A minibinder for cleavage and polyadenylation specificity factor subunit 5

A lysine stands on a short loop between two strands of cleavage and polyadenylation specificity factor subunit 5 from Acanthocheilonema viteae. That loop and its flanking strands formed the heart of the site for a 68-residue minibinder. Nothing here was measured: the structures were modelled, and every verdict on binding came from a prediction about the interface.

The target sequence: MSDRDEFQSSAHNGEQQTLDSVISFDQIDPPPSPEDEQCLELRREYENDGMIRTIKAVLLGYQNSAVHVLVIKSKTDETQNWSKLPTVSLYPDEDEIDGMKRLLVQVMGLTEESAEAICKVRHVVAKWWRPNFEKEIYPYIPSHITKPKEMIKLIAVNLPKSAVFTIPKNSLLIAAPLFEIYDNVNEYGAIIANLPHVLGRFEFIYNP

The starting binder: RIVSIEVFELDDGRSLAVARFDDGRVVRVYFSRDGDRVKVVFDFRNHNFRALRVTDDDDELSVEILSQ

The predicted pose of the binder on its target:
């Protein structure tokens, strides 16, 4: 037994109110959010080159008998209420270490010589995965994901005791101790807030 | 907490911010303009502060230093 609804486009009789003729127009969609624009760009990059490989730098300094992580908060990111690690996406076929050196030069303004020296002692301390073209990232590949869209690799290096950085104007350069960032997702986001957990395995990071 | 911040122009074209704390500590930060960026010397041995921002308004650099 099947029933079929009939579409009717005929005009109704004179019982229809003038309110039915009022057209609510121009519910103008808001402009795409910055996150929507990032996801569209990620999709374009994925279509061209496959999984995006991203390097985030964990820049370690030893200050007041405690390990500190260097983070940057830009003026445009202050509305998000959390800080970011220095980041680059690798070019196709770019080696991870060459990408880390490029990050130190291009994002942090170090000389090529300083970047080379700093990268001699380096450690991959974490990987995060973006399973879909969405903002969500995880420190593992979810079980039913076979084609993650981005892999984010965290590389830790020890900064020299005195370093020269070139950063964007009006950016806030923060030296955050591990005890402050521990599980502090609201201020630092998931990646940074998880660092104390993963860095605890690397005792040699505490010996400058 | 910071009691004062003084900024000095050096002969080599850099600027020096001297931040004085209420416990007697003194933090020195050298900085200079580099186009749309700022070059900052960061010395982990002597830094007793949490954050640094260099602001460029009307071609005048200023320094904000945050302490714990």
């Amino acid at each position: 037994m099947s029933d079929r609804d009939e579409f009717q486009s005929s005009a109704h009789n004179g019982e229809q109110q003038t309110l039915d003729s009022v057209i609510s127009f121009d519910q103008i969609d808001p402009p795409p959010s910055p996150e929507d624009e990032q996801c569209l760009e990620l999709r374009r990059e994925y279509e061209n080159d496959g999984m995006i490989r991203t390097i985030k730098a964990v820049l370690l300094g030893y200050q007041n008998s405690a390990v500190h992580v260097l983070v940057i908060k830009s003026k445009t990111d202050e509305t998000q209420n959390w800080s970011k690690l220095p980041t680059v996406s690798l070019y196709p076929d770019e080696d991870e270490i060459d990408g880390m050196k490029r990050l130190l030069v291009q994002v942090m303004g170090l000389t090529e010589e300083s970047a080379e020296a700093i990268c001699k002692v380096r450690h991959v301390v974490a990987k995060w995965w973006r399973p879909n073209f969405e903002k969500e990232i995880y420190p593992y590949i979810p079980s039913h994901i076979t084609k993650p869209k981005e892999m984010i690799k965290l590389i830790a290096v020890n900064l020299p005791k005195s370093a020269v950085f070139t950063i964007p104007k009006n950016s806030l350069l923060i030296a955050a101790p591990l005890f402050e960032i521990y599980d502090n997702v609201n201020e630092y986001g998931a990646i940074i807030a998880n660092l104390p957990h993963v860095l605890g395995r690397f005792e040699f990071i505490y010996n400058p | 907490r910071i009691v004062s911040i003084e900024v000095f122009e050096l002969d080599d074209g850099r600027s020096l911010a001297v931040a004085r704390f209420d416990d007697g500590r003194v933090v020195r930060v050298y900085f200079s303009r580099d186009g749309d960026r700022v070059k900052v010397v960061f010395d982990f041995r002597n830094h007793n502060f949490r954050a640094l921002r260099v602001t460029d308004d009307d071609d005048e650099l200023s320094v904000e230093i945050l302490s714990q």

In the starting model, the binder's fourth strand paired with the target's backbone from Ala163 to Ile167, and its fifth strand ran along target Leu173 to Ala175. The loop connecting them lay near target Gln63, while binder Asp56 formed a salt bridge with that lysine, Lys169. Each candidate was made from the best design so far, called the reference, and compared with it. All substitutions were in the binder.

Candidate 1. Honestly, the Phe42Met/His47Lys/Ala51Lys mutant looked like a step backward in predicted binding. Phe42 had rested against the target's Leu70, Phe165 and Leu173, and of these methionine reached only Leu173. Lys47 lost the backbone hydrogen bond to target Gln63, while Lys51 brought a charge to the greasy surface of target Leu172 and Ile174. Any of these could have contributed, and the starting design remained the reference.

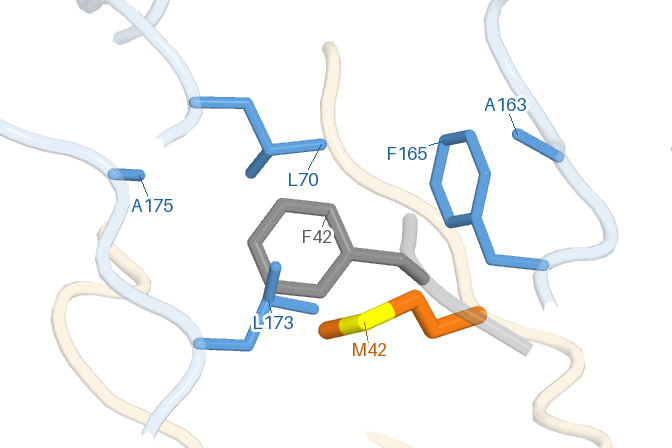
Phe42Met near target Leu70, Phe165 and Leu173, with the old side chain in gray, the new one in orange and target residues in blue. These views use one predicted model apiece and draw its polar contacts as dashes; only those that persist from model to model count as bonds in the text.

Candidate 2. What Phe42Leu/His47Tyr/Asn48Tyr did to predicted binding was essentially nothing. Leu42 held on to target Phe165 but not Leu70 or Leu173, and Tyr47 only grazed target Gln63. Tyr48 traded a hydrogen bond to target Asn64 for broader contact with Gln63, Asn64 and His68. Gains and losses may have cancelled, and none of the substitutions was kept.

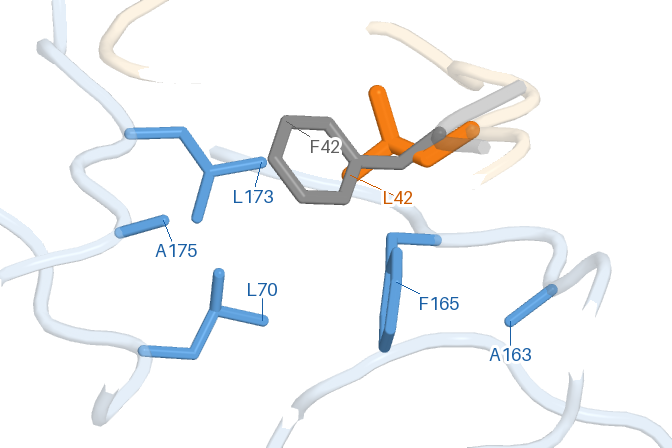
Phe42Leu with target Leu70, Ala163, Phe165 and Leu173.

Candidate 3. Against the target, His47Leu made for a better predicted binder. Leucine preserved this loop position's backbone hydrogen bond to target Gln63 and also settled against target His68. A compact nonpolar side chain probably suited the surface of that ring, enough to outweigh the loss of binder Asn48's hydrogen bond to target Asn64. This became the reference.

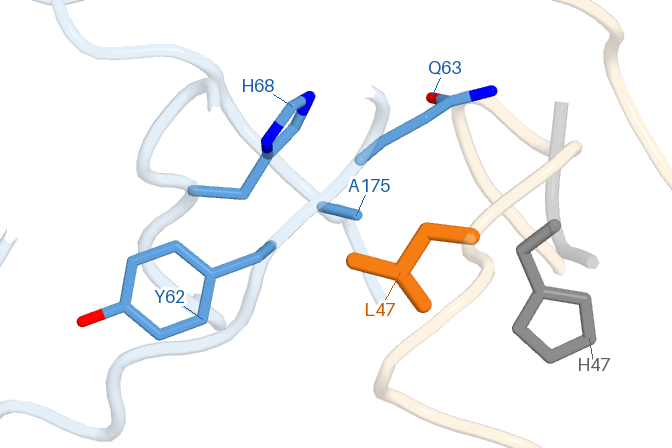
His47Leu with target Tyr62, Gln63 and His68.

Candidate 4. With Arg37Leu/Ala51Glu/Leu52Ile, the binder was predicted to bind much less readily. Leu37 stayed against target Ile167 and Pro168 but could not replace arginine's hydrogen bond to the Thr166 backbone. Ala51 had fitted against target Leu172 and Ile174, whereas glutamate hardly reached them, plausibly because a carboxylate is poorly suited to nonpolar neighbours. Ile52 kept leucine's contacts with target Leu173. The blame could not be divided, and the reference stood.

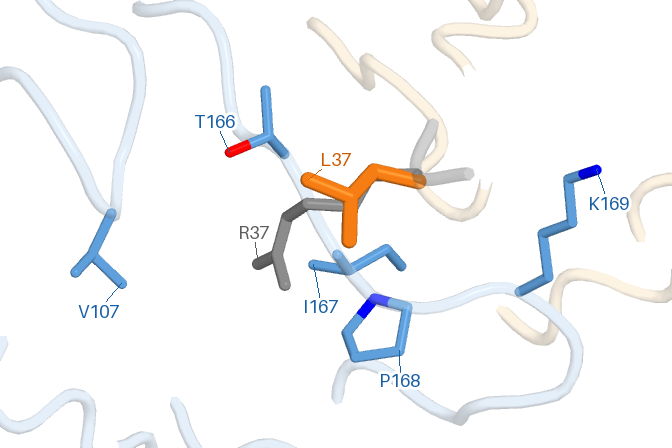
Arg37Leu with target Thr166, Ile167 and Pro168.

Candidate 5. Introducing Arg33Asn/Val40Leu/Leu52Met gave an improvement in predicted binding. Arg33 had put a positive charge near the target's Lys169, and asparagine replaced that likely repulsion with a hydrogen bond. Leu40 and Met52 preserved their strand pairing and their contacts with target Ile167 and Leu173, respectively. New backbone hydrogen bonds also joined binder Asp36 to Lys169 and binder Phe44 to target Tyr62. Charge relief was an appealing explanation, though it was not tested alone, and all three substitutions were carried forward.

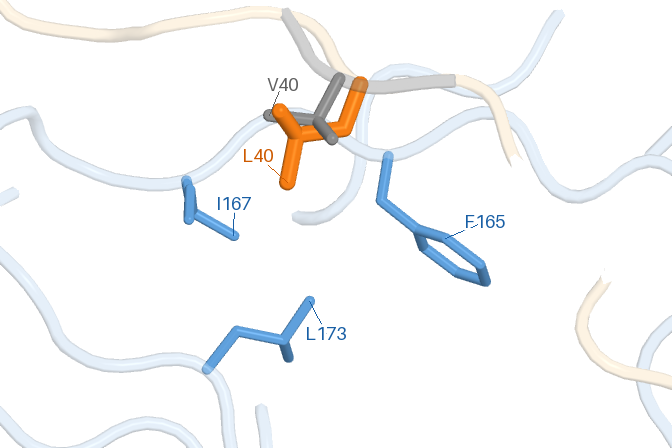
Val40Leu with target Phe165, Ile167 and Leu173.

Candidate 6. The Arg37Glu/Phe42Met/Arg50Lys mutant looked like a wash in the prediction. Glu37 lost arginine's hydrogen bonds to the backbone of target Val107 and Thr166, retaining only contact with Thr166. Met42 still touched target Leu173 and gained a backbone bond to Ala163, and Lys50 maintained the salt bridge with target Glu180. Arg37 therefore seemed replaceable, at least in this combination. The reference did not change.

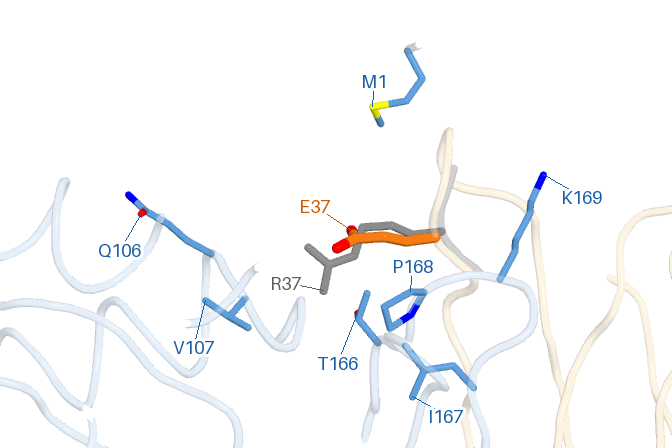
Arg37Glu with target Val107, Thr166, Ile167 and Pro168.

Candidate 7. What Arg50Asn/Met52Ile/Asp56Tyr did to predicted binding was reduce it sharply. The model could not place this binder reliably, so its new contacts were unknown. The substitutions removed the charges that had paired Arg50 with target Glu180 and Asp56 with target Lys169, a plausible cause. Isoleucine at 52 had also featured in candidate 4's large decline, again with other changes. The variant was set aside.

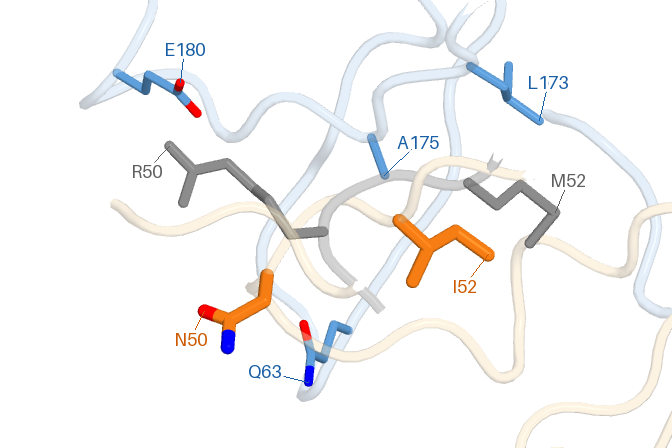
Arg50Asn and Met52Ile, laid onto the earlier design's pose, with target Leu173, Ala175 and Glu180.

Candidate 8. Gly35Glu/Asp36Phe/Arg50Leu made for a far worse predicted binder, with no dependable docked arrangement. In the reference, Gly35 and Asp36 had hydrogen-bonded to target Lys169 through their backbones. Glycine and aspartate both suit tight turns, so replacing them may have distorted this one. Leucine at 50 also could not form a salt bridge with target Glu180. Nothing was carried forward.

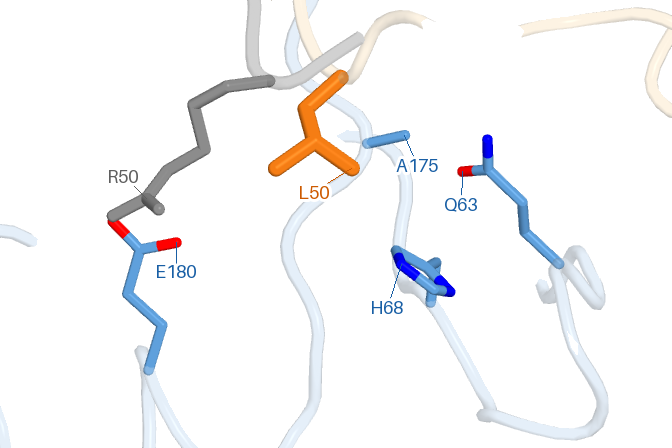
Arg50Leu with target Gln63, His68, Ala175 and Glu180.

Candidate 9. Carrying Arg53Met alone, the binder was expected to bind much less readily. Methionine covered the same target residues, Asn170, Ser171 and Leu172, and even reached Lys75, but it lacked arginine's hydrogen bond to the Asn170 backbone. Farther away, binder Phe44 lost its pairing with target Tyr62. Nonpolar contact apparently could not stand in for arginine's charged, hydrogen-bonding tip, and Arg53 stayed.

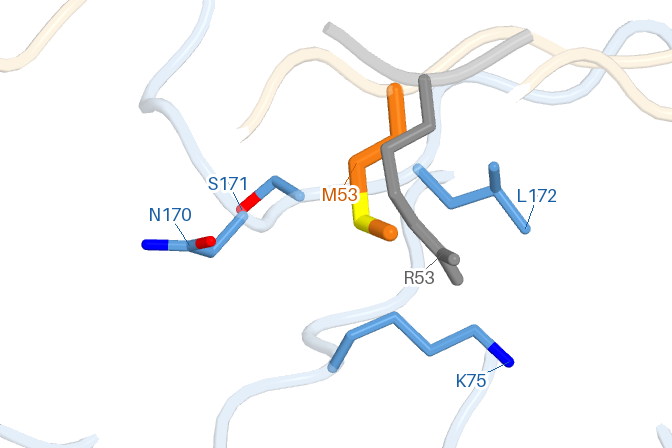
Arg53Met with target Lys75, Asn170, Ser171 and Leu172.

Candidate 10. Introducing Arg53His brought a steep decline in predicted binding, and the modelled complex was too uncertain to read. Histidine can donate a hydrogen bond, but it is shorter than arginine and mostly neutral. Taken with the methionine result, this suggested that the position beside target Asn170 needed length and a positive, polar end together. The reference was retained.

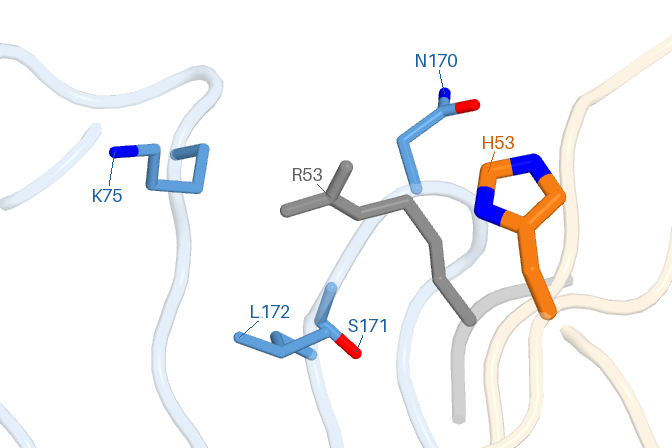
Arg53His, laid onto the earlier design's pose, with target Asn170, Ser171 and Leu172.

Candidate 11. Honestly, Leu47Gln/Leu61Phe/Gln68Asn looked like a long step backward in predicted binding. In the reference, Leu47 lay against target Gly61, Tyr62 and His68 and paired with the Tyr62 backbone. Glutamine merely brushed target Gln63 and Asn64, and binder residues 44 and 46 also let go of Tyr62. The binder's positions 61 and 68 had little target contact before or after, so the loop seemed the likelier source of trouble. The variant was dropped.

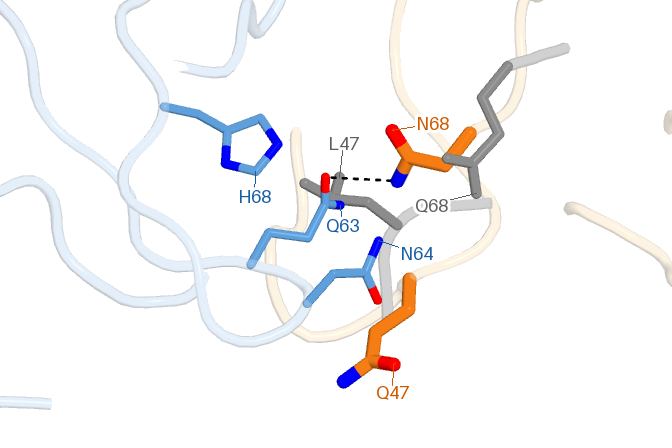
Leu47Gln and Gln68Asn with target Gln63, Asn64 and His68, the old binder laid onto the new pose.

Candidate 12. The effect of Leu47Glu/Leu61Phe on predicted binding was to reduce it. Glu47 touched target Asn64 instead of occupying leucine's place by Gly61, Tyr62 and His68, and binder Phe44 again lost its backbone bond to Tyr62. This fitted a preference for leucine over polar side chains at 47. However, binder Phe61, though it made no lasting target contact, was shared with candidate 11 and could not be cleared. The reference held.

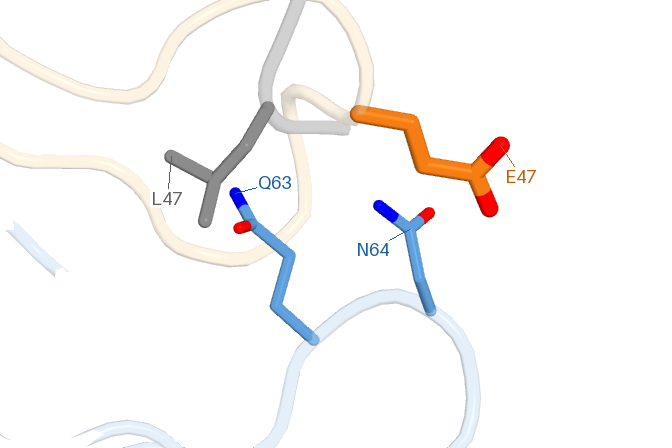
Leu47Glu with target Gln63 and Asn64, the old binder laid onto the new pose.

Candidate 13. Against the target, Asp34Leu made for a much poorer predicted binder. Both side chains only skimmed target Thr166, so local contacts did not explain the result. Distant backbone hydrogen bonds to target Tyr62 and Leu159 disappeared. Perhaps aspartate had supported the adjoining turn and, through it, the way the binder sat. Asp34 was kept.

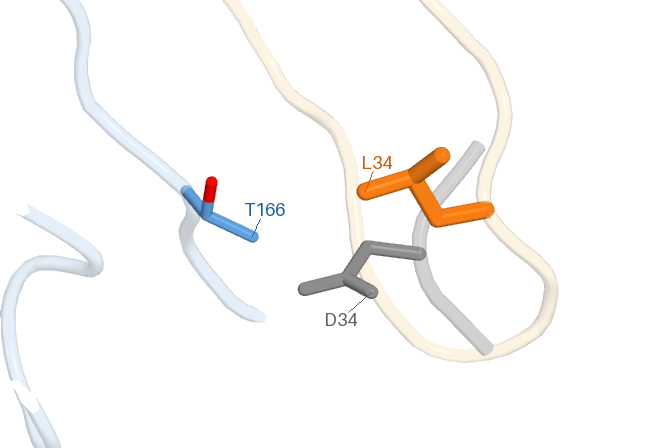
Asp34Leu with target Thr166.

Candidate 14. With Asn46Met/Val54Ala, the binder was predicted to bind far less readily, and no trustworthy placement emerged. Both original residues had worked through their backbones, Asn46 with target Tyr62 and Val54 with target Asn170. Asparagine often stabilizes loop shapes and valine favors strands, so either replacement might have unsettled the backbone needed for pairing. Neither was adopted.

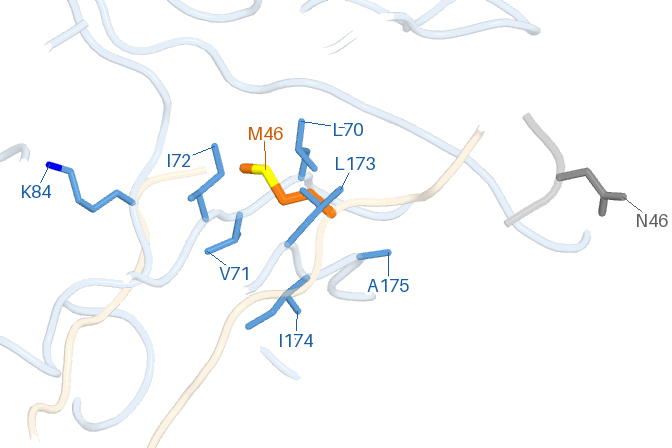
Asn46Met, laid onto the earlier design's pose, with target Leu70, Leu173 and Ala175.

Candidate 15. Introducing Phe44Ala/Asp56Glu yielded an improvement in predicted binding. Ala44 gave up contact with target Leu70 and a backbone bond to Lys161, but stayed against Leu159 and paired with Tyr62. Nearby, binder Phe42 gained contact with target Ala163 and Phe165, hinting that the smaller neighbour let it settle in. Glu56 preserved the salt bridge to target Lys169 with a longer reach. Their separate effects were unknown, and both entered the reference.

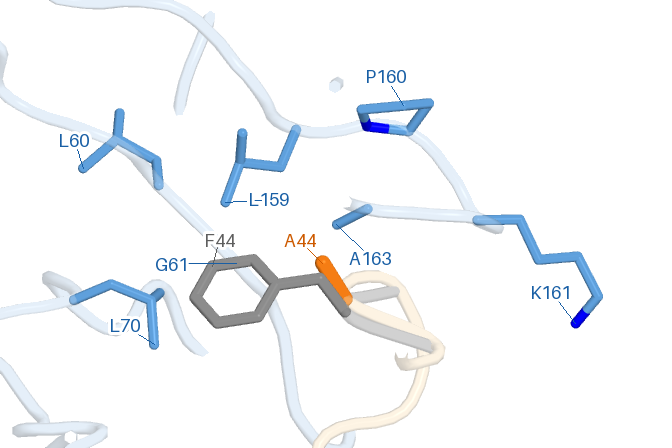
Phe44Ala with target Gly61, Leu70, Leu159 and Lys161.

Candidate 16. The Leu40Ala/Arg50Thr mutant looked like a step backward for predicted binding. Both positions kept their backbone pairing, but Ala40 no longer reached target Ile167, and Thr50 lost arginine's salt bridge to target Glu180 and hydrogen bond to Tyr188. Binder Arg53 also lost its bond to target Asn170. Strand pairing alone seemed unable to make up for the missing side-chain contacts, and the reference stood.

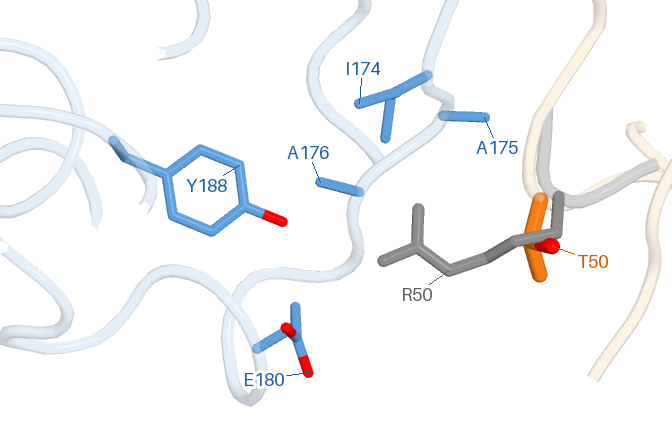
Arg50Thr with target Ala175, Glu180 and Tyr188.

The best design overall was candidate 15, carrying Arg33Asn/Val40Leu/Phe44Ala/His47Leu/Leu52Met/Asp56Glu. It was predicted to bind far better than the starting design, and its interface was modelled with confidence.

Its sequence: RIVSIEVFELDDGRSLAVARFDDGRVVRVYFSNDGDRVKLVFDARNLNFRAMRVTEDDDELSVEILSQ

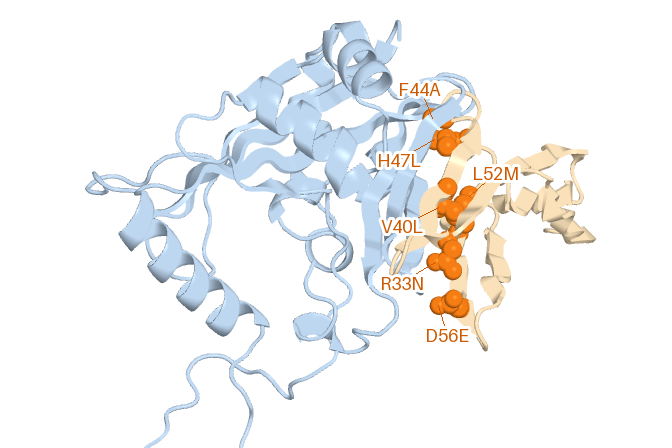
The final complex, with the target in pale blue, the binder in pale orange and side chains that differ from the start as orange spheres.

The predictions favored a binder that paired its backbone with the target along Ala163 to Ile167 and Leu173 to Ala175, and at Tyr62 and Lys169. Over that framework they favored nonpolar side chains: Leu40 against target Ile167, Phe42 against Phe165 and Leu173, Met52 against Leu173, and a small Ala51 against Leu172 and Ile174. In the binder's connecting loop, leucine at 47 had direct support from a single substitution, while alanine at 44 was favored as part of a pair.

Among polar contacts, the clearest preference was for binder Arg53 beside target Asn170. The predictions also favored a positive residue at 50 facing target Glu180, and an acid at 56 and a neutral hydrogen-bonding residue at 33 facing Lys169. They argued against replacing Arg53 or putting leucine in place of Asp34. More tentatively, since these changes came in groups, they disfavored charges at 47 or 51, glutamine at 47, isoleucine at 52, an uncharged residue at 50, and disturbing Gly35, Asp36, Asn46 or Val54, whose backbones met the target.